User: My target is an anti-sigma factor antagonist from Streptomycetaceae, and my binder is an antibody Fv.

Target: MFSERLQIRTTVTSRGITVVTPAGEVDHTGAPALEEVLTASGRLPCAVVDFSHTAFIDSSGITALLRANRSLRAAGGWLRLSSIPEGPLRVMRIVGLDHVIDVYPTLHAALRT

Starting design: VH: QVQLQESGPGLVKPSETLSLTCTVSGFSFDYFDSHWVRQAPGKGLEWLGVIRDNGKTNYNTPFTSRLTISVDTSKNQFSLKLSSVTAADTAVYYCARQGNSPIYHWGQGTLVTVSS VL: EIVLTQSPDFQSVTPKEKVTITCRASQSIGYELHWYQQKPDQSPKLLIKHAYILLSGIPSRFSGSGSGTDFTLTINSLEAEDAATYYCQQYKSSVWTFGQGTKLEIK

Modelled complex:
């Protein structure tokens, strides 16, 4: 079987902010990889997730985001979410995730300091 | 729904310690920072300080020597103590709960009058 | 300490007018500013977070703009229920501060 992993692209801005772009579904299979990338050591603990290519997120994905948020904040940094499609965004708002993790309409907005 | 309610004496004598408790009820995620904010009659909002979910505190500069914020998680309560009060400490005192950065939930406020 | 200065302190406004309230920070705070509304005898209520993000359930006549040191809260077509005091609040510093408030009255 070839890789069934969630496709995750990582880039770093000139200010050292990590941009993580998951493509596909953030479920129990892909959520651990997303969490690992978000909490990688040895860099500024400031990350933005670009969800523009993410079609689906479930409770495993939400839990991974919550764990990553806690880890980055404990390291003195932050986690921001951006470009969330309408379906996943509605789910996140119903559970109140946007009260815990900052949500921005676009990647550009999330990168403002 | 998260609900917050302040309780404590409405009258405190000068030089004594003002002591208030905020009781938190209702559903929330495990993560919330707990704040105290006050408002003197006819005046604006003044931030007093915060206790974070990890127990770390930050106090507004004028209050660092007089203010203590503490939490009792077993009772879902957090508290304010302000020592050596004067008439200038007369205000409505709000407890408040922060999410990621803004305050989403405020108590109703309780008036504390400092008077002989 | 980051001082926030609001303008005006007070404004008497007619329904359906456009209202603009400004908040100026003593140093750059990026977008790290919130707007709260406080109606008479009530607790404050969050309106706008991160300078420009309208909270869910707040009427679309409210909007926020600005960055750095200069911020604006706008009410397009004021309604009678908008009579309140409005506060900006910065969270750039670990020591939070509020603006002095802007009171809107209907007349």
């Amino acid at each position: 079987m070839f890789s069934e992993r969630l496709q995750i692209r990582t880039t770093v801005t000139s200010r050292g902010i990590t941009v993580v772009t998951p493509a596909g579904e953030v479920d129990h299979t892909g959520a651990p990889a997303l969490e690992e990338v978000l909490t990688a050591s040895g860099r500024l603990p400031c990350a933005v997730v670009d969800f523009s290519h993410t079609a689906f997120i479930d409770s495993s994905g939400i839990t991974a985001l919550l764990r990553a948020n806690r880890s980055l904040r404990a390291a003195g940094g932050w986690l921001r979410l951006s470009s969330i499609p309408e379906g996943p965004l509605r789910v996140m708002r119903i559970v109140g995730l946007d009260h815990v993790i900052d949500v921005y309409p676009t990647l550009h907005a999330a990168l403002r300091t | 729904q998260v609900q917050l309610q302040e309780s404590g004496p409405g009258l405190v004598k000068p030089s004594e310690t003002l002591s208030l408790t905020c009781t938190v009820s209702g559903f929330s995620f495990d993560y919330f920072d707990s704040h105290w904010v006050r408002q003197a009659p006819g005046k604006g909002l003044e931030w007093l300080g915060v206790i974070r979910d990890n127990g770390k505190t930050n106090y507004n500069t004028p209050f660092t020597s007089r203010l203590t914020i503490s939490v009792d998680t077993s009772k879902n309560q957090f508290s304010l103590k302000l020592s050596s009060v004067t008439a200038a400490d007369t205000a409505v005192y709000y407890c408040a709960r922060q999410g990621n950065s803004p305050i989403y939930h405020w108590g109703q406020g309780t008036l504390v009058t400092v008077s002989s | 300490e980051i001082v926030l200065t609001q303008s005006p302190d007070f404004q008497s406004v007619t329904p359906k007018e456009k209202v603009t309230i400004t908040c100026r920070a003593s140093q750059s705070i990026g977008y790290e500013l919130h707007w709260y509304q406080q109606k008479p005898d009530q607790s404050p209520k969050l309106l706008i977070k991160h300078a420009y993000i309208l909270l869910s359930g707040i009427p679309s006549r409210f909007s926020g703009s600005g960055s750095g040191t200069d911020f604006t809260l706008t009410i397009n077509s004021l309604e009678a229920e908008d009579a309140a005091t409005y506060y900006c609040q910065q969270y750039k510093s670990s020591v939070w501060t509020f603006g002095q408030g802007t009171k809107l009255e209907i007349k």

What is the site like?

Advisor: The target offers a hydrophobic patch around L66, V95 and V100, the exposed side chains of H99, D102 and Y104, and arginines including R70, R73 and R112. Numbering is sequential along each chain, with no antibody scheme. Every structure and outcome here is predicted, not measured.

User: Heavy-chain D30 grazes target R70, heavy-chain Q98 has no steady contact, and light-chain Y31 rests against target R112. With heavy-chain D30->G and Q98->R plus light-chain Y31->E, would you expect a stronger or weaker binder?

Advisor: Far weaker, by prediction, with no reliable pose. The new charges may be poorly placed, but no single edit can be blamed.

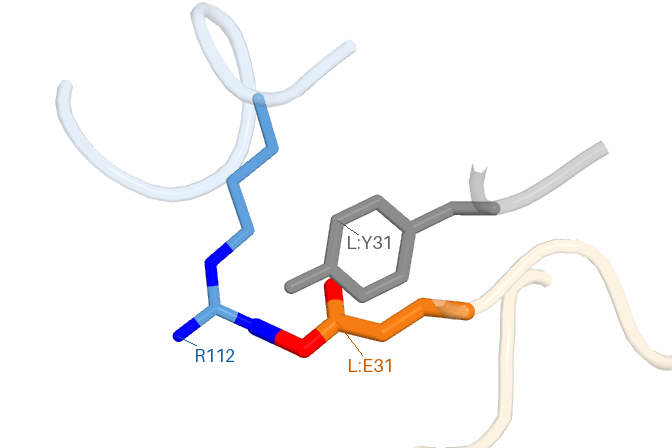
Light-chain Y31->E beside target R112, with the old side chain gray, the new one orange and target residues blue. Each close-up shows one of several predicted models, with close polar atoms joined by dashes; the discussion ignores those that don't recur across predictions.

User: Heavy-chain Y31 touches target R73, heavy-chain N100 hydrogen-bonds to target H99 and D102, and light-chain Y52 meets target A109 and R112. Would heavy-chain Y31->E and N100->I with light-chain Y52->I make the binder better?

Advisor: Probably not; it looks far worse, and its placement is uncertain. Isoleucine cannot supply asparagine's side-chain hydrogen bond, which may contribute.

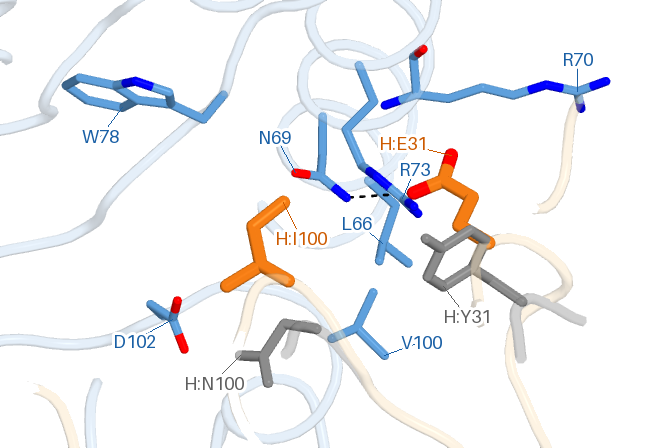
Heavy-chain N100->I and Y31->E near target R73, V100 and D102.

User: Heavy-chain F29 sits in the hydrophobic patch, and heavy-chain S101 brushes target D102. Tell me whether heavy-chain F29->Y and S101->Y with light-chain Y52->W, beside target R112, affect binding.

Advisor: They seem to: predicted binding weakens. No clear pose emerges, though burying a hydroxyl in that patch could be costly.

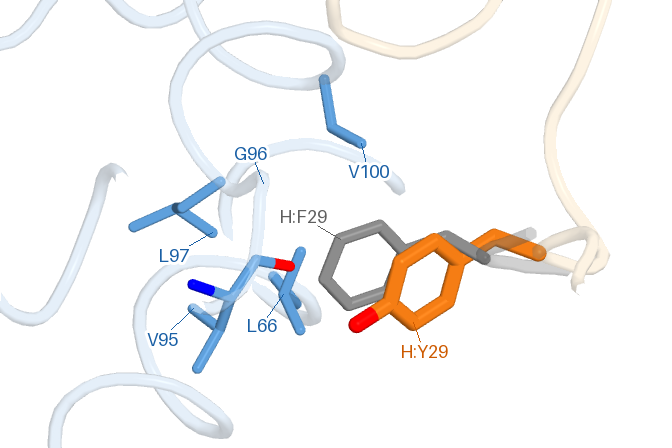
Heavy-chain F29->Y, overlaid on the baseline pose, near target L66, V95 and V100.

User: Heavy-chain G99 skims target H99, and heavy-chain Y104 leans on it. Assuming a variant with heavy-chain G99->A, N100->L and Y104->S were built, would it beat the baseline?

Advisor: Probably not; it is predicted to fall far short. Its contacts are unresolved, but it gives up both an amide and a ring that engage the target.

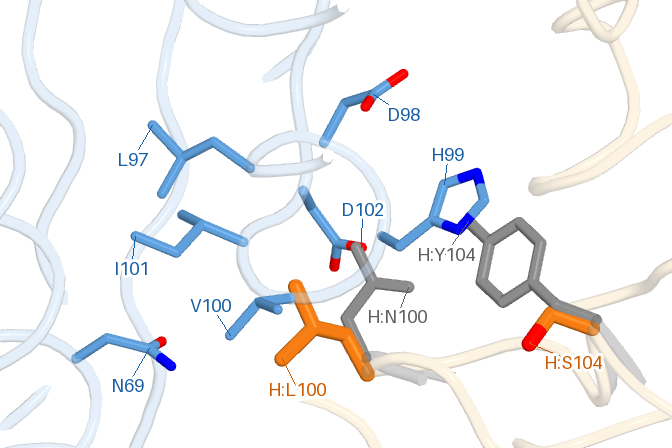
Heavy-chain N100->L and Y104->S, overlaid on the baseline pose, near target H99 and D102.

User: Heavy-chain Y31->I and Y104->T with light-chain Y52->F replace tyrosines touching target R73, H99 and R112, respectively. Is that worth synthesizing for tighter binding?

Advisor: No, it is expected to bind worse. Lost aromatic surface may matter, though there is no dependable pose to show it.

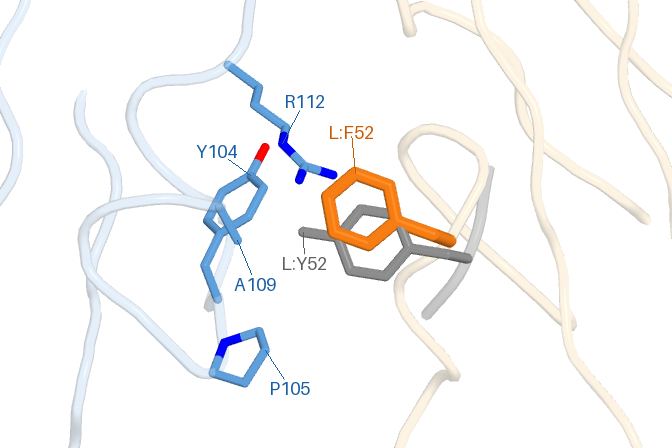
Light-chain Y52->F near target A109 and R112.

User: Heavy-chain D30->E and G99->E alter residues that only graze target R70 and H99. Is the effect on affinity positive, negative, or null?

Advisor: Strongly negative in the prediction, with no settled pose. Glutamate may be hard to fit where glycine sits.

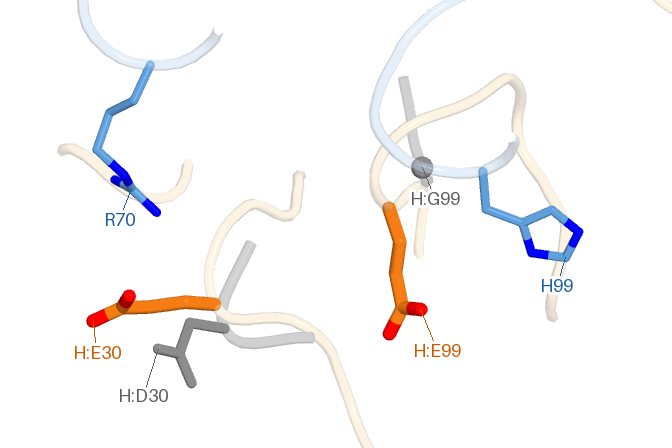
Heavy-chain G99->E and D30->E, overlaid on the baseline pose, near target H99 and R70.

User: Heavy-chain F32 and light-chain L55 lack steady contacts, while light-chain Y52 lies against target R112. With heavy-chain F32->L plus light-chain Y52->D and L55->E, is the binder stronger or weaker?

Advisor: Much stronger, as modelled, and this becomes the baseline. Light-chain D52 forms a salt bridge with target R112, and light-chain E55 hydrogen-bonds to target H99, despite the like charge of target D98 nearby. Heavy-chain L32 has no steady partner. Pairing the arginine with an acid plausibly helps, though that edit isn't isolated.

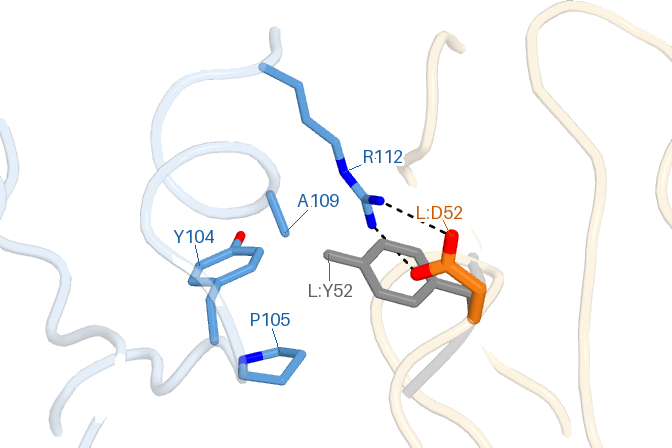
Light-chain Y52->D near target Y104, A109 and R112.

User: Heavy-chain N100 now hydrogen-bonds to the target's backbone and its D102, while heavy-chain Y104 and, faintly, H105 touch target H99. Would heavy-chain N100->K, Y104->N and H105->Y improve things?

Advisor: Probably not; it looks much worse and has no trustworthy pose. Lysine likely cannot stand in for a short amide that both donates and accepts hydrogen bonds.

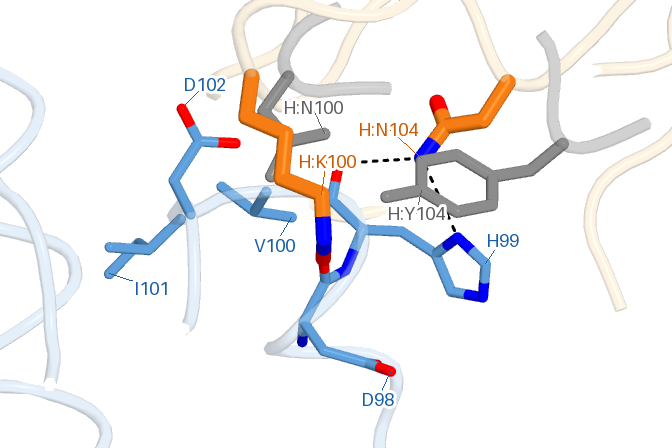
Heavy-chain N100->K and Y104->N near target D98, H99 and D102.

User: Heavy-chain G99 grazes target H99, and light-chain E55 bonds to it. Do heavy-chain G99->T and light-chain E55->L affect binding?

Advisor: They seem to: predicted binding improves, and both carry forward. Heavy-chain T99 hydrogen-bonds to target R73 and touches target V100, while light-chain L55 loses contact. Heavy-chain H105 gains a hydrogen bond to target H99, and light-chain K49 a salt bridge with target D102. These gains may outweigh the lost bond.

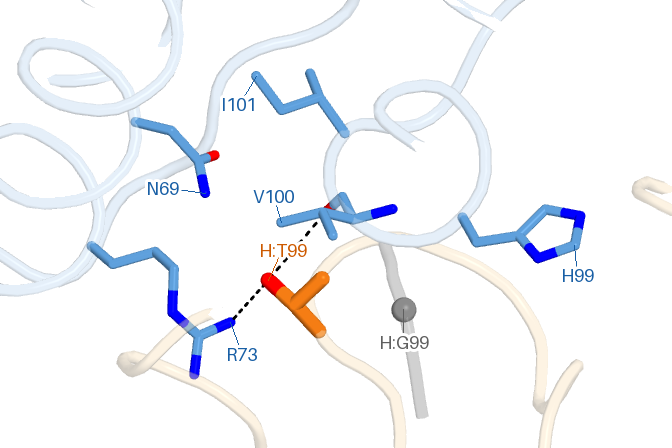
Heavy-chain G99->T near target R73 and V100, with the earlier binder overlaid on the new pose.

User: Heavy-chain Q98 and light-chain G30 have no steady partners. Would heavy-chain Q98->S and T99->G, removing that threonine, plus light-chain G30->N beat the baseline?

Advisor: Most likely, yes, and this becomes the baseline. In the model, heavy-chain G99 makes a backbone hydrogen bond with target H99, which heavy-chain S98 just reaches; light-chain N30 stays free. Heavy-chain N100 gains a bond to the backbone of target L79. Smaller residues may let this loop, CDR-H3, settle differently.

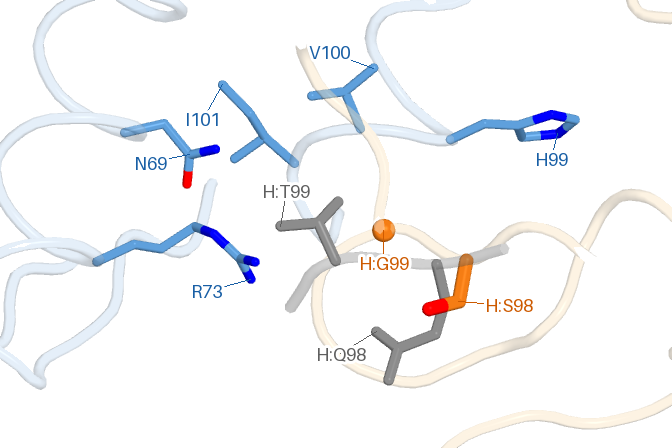
Heavy-chain T99->G and Q98->S near target R73, H99 and V100.

User: Heavy-chain R52 sits near the like-charged target R73, heavy-chain G99 bonds to target H99, and heavy-chain P102 touches target D102. Is a variant with heavy-chain R52->D, G99->S and P102->N worth making?

Advisor: Probably not; predicted binding looks unchanged, so the baseline stays. The pose shifts: heavy-chain S99 hydrogen-bonds to the target backbone, heavy-chain N102 bonds to target D102, and heavy-chain D52 finds no partner. Heavy-chain F29 gains hydrophobic contacts as heavy-chain Y31 loses them, so the changes may cancel.

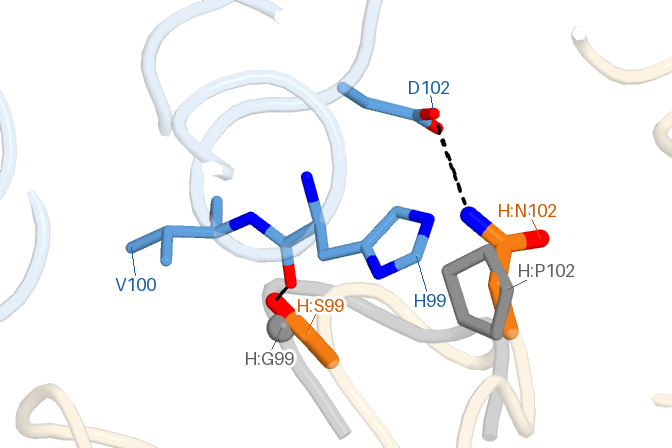
Heavy-chain G99->S and P102->N near target H99, V100 and D102.

User: Heavy-chain D33 forms a salt bridge with target R73. Is the effect of heavy-chain D33->W, with G99->N beside target H99, positive, negative, or null?

Advisor: Negative, as computed. The tryptophan hardly reaches target R73, and the asparagine lies against target V100 without glycine's backbone bond. Either loss could explain it.

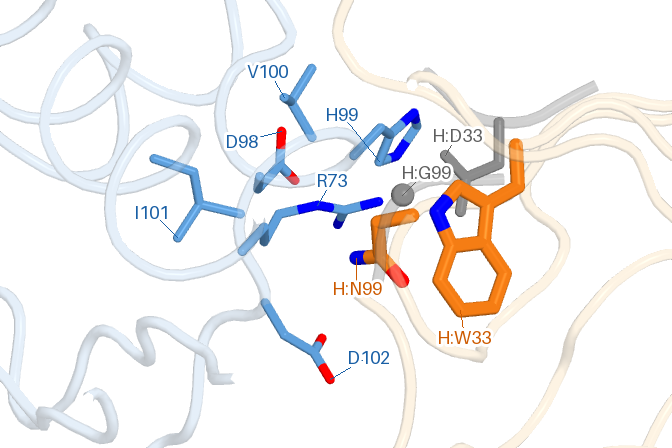
Heavy-chain G99->N and D33->W near target R73, H99 and V100.

User: Light-chain Y31 touches target R112, and light-chain H50 hydrogen-bonds to target D102 and Y104. With light-chain Y31->F and H50->F, is binding stronger or weaker?

Advisor: Weaker, by prediction. Both rings keep contact, but light-chain F50 cannot make histidine's side-chain hydrogen bonds, which suggests that packing alone does less here.

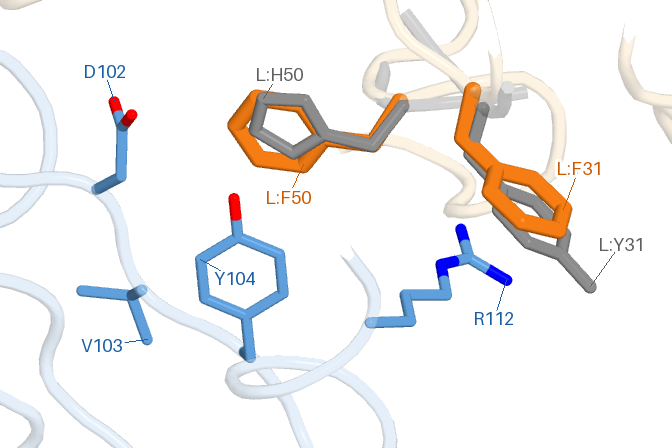
Light-chain H50->F and Y31->F near target D102, Y104 and R112.

User: Heavy-chain F27 covers target V95 and G96, while heavy-chain G99 bonds to target H99, and heavy-chain N100 to target R73 and L79. Would heavy-chain F27->V, G99->Y and N100->H help?

Advisor: Probably not; it looks far worse and cannot be placed reliably. Rings may crowd CDR-H3, and valine offers less hydrophobic surface.

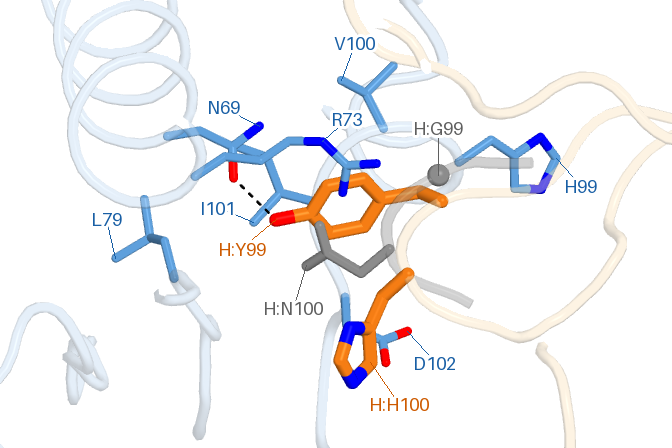
Heavy-chain G99->Y and N100->H near target R73, L79 and H99.

User: Heavy-chain D53 has a salt bridge with target R73, and light-chain L55 has no steady contact. Tell me whether heavy-chain D53->S and light-chain L55->E affect binding.

Advisor: They seem to: modelled binding improves, and both join the baseline. The serine hydrogen-bonds to target R73, the glutamate to target H99, and heavy-chain D30 gains a salt bridge with target R70. Since improvements accompany both adding and removing light-chain E55, its own contribution is unclear.

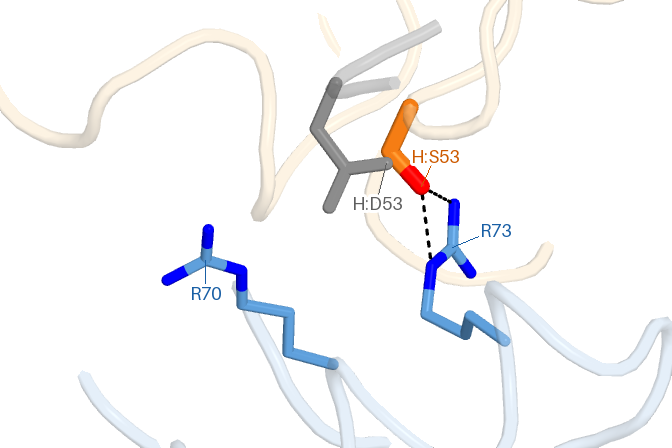
Heavy-chain D53->S near target R70 and R73.

User: Heavy-chain D30 and D33 pair with target R70 and R73, and light-chain Y31 lies along target R112 and T113. Would heavy-chain D30->G and D33->H with light-chain Y31->E beat the baseline?

Advisor: Probably not; it is expected to fall far short. The glycine loses contact, the histidine hydrogen-bonds to target R73, and the glutamate keeps the tyrosine's neighbors. Losing the salt bridges is a likely cause.

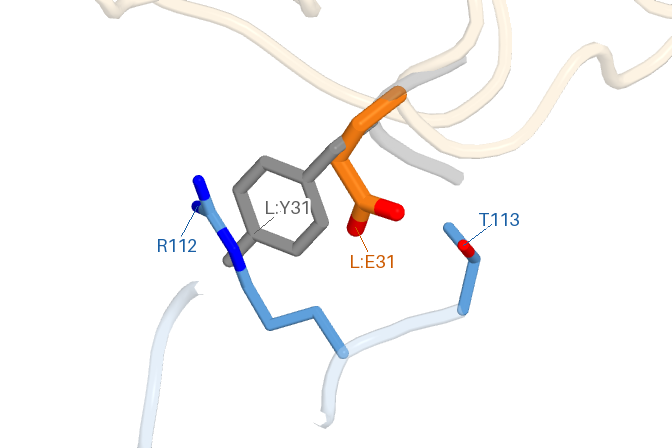
Light-chain Y31->E near target R112 and T113.

User: Heavy-chain L32 now touches target V100, and heavy-chain S53 bonds to target R73. Are heavy-chain L32->M and S53->D worth making for tighter binding?

Advisor: Probably not; predicted binding is about the same, so neither is kept. The methionine meets target H99, and the aspartate forms salt bridges with target R70 and R73. Heavy-chain D30 loses its own bridge to target R70, so the acids may simply trade roles.

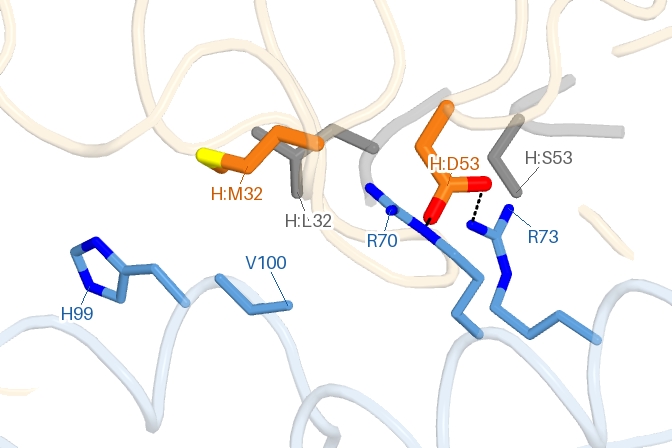
Heavy-chain L32->M and S53->D near target R70, R73, H99 and V100.

User: Which design comes out best?

Advisor: The one carrying heavy-chain F32->L, D53->S and Q98->S with light-chain G30->N, Y52->D and L55->E. It is predicted to bind far better than the start, with a confidently modelled interface.

Best design: VH: QVQLQESGPGLVKPSETLSLTCTVSGFSFDYLDSHWVRQAPGKGLEWLGVIRSNGKTNYNTPFTSRLTISVDTSKNQFSLKLSSVTAADTAVYYCARSGNSPIYHWGQGTLVTVSS VL: EIVLTQSPDFQSVTPKEKVTITCRASQSINYELHWYQQKPDQSPKLLIKHADILESGIPSRFSGSGSGTDFTLTINSLEAEDAATYYCQQYKSSVWTFGQGTKLEIK

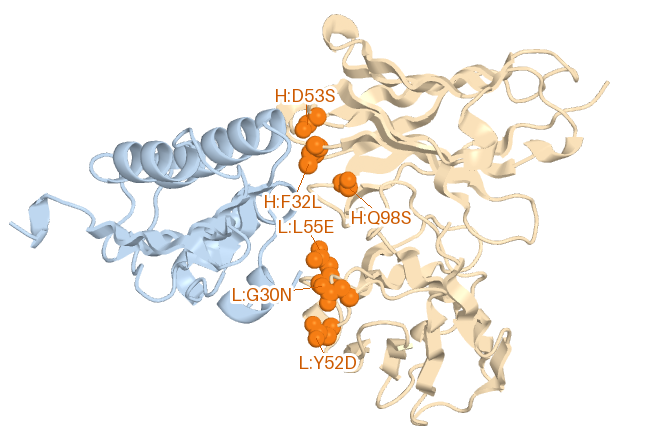
The whole complex, with the target pale blue, the binder pale orange and side chains that differ from the start as orange spheres.

User: What does this target want from a binder?

Advisor: Because the edits come in groups, each position's role is an inference. The predictions favor acids facing the arginines: heavy-chain D30 and D33 for target R70 and R73, and light-chain D52 for target R112. They favor aromatic or aliphatic side chains at heavy-chain F27, Y31 and L32 over the patch around target L66 and V100, and rings at heavy-chain Y104 and light-chain Y31 against target H99 and R112. They also favor hydrogen-bonding side chains at heavy-chain N100, for target R73 and D102, and at light-chain H50, for target Y104.

Heavy-chain position 99 seems to accept glycine, serine or threonine, though variants with alanine, asparagine, glutamate or tyrosine there fare worse. The predictions argue against removing the acids at heavy-chain positions 30 and 33 or the polar ring of light-chain H50, and especially against replacing heavy-chain N100: every variant that does so is predicted to bind far worse.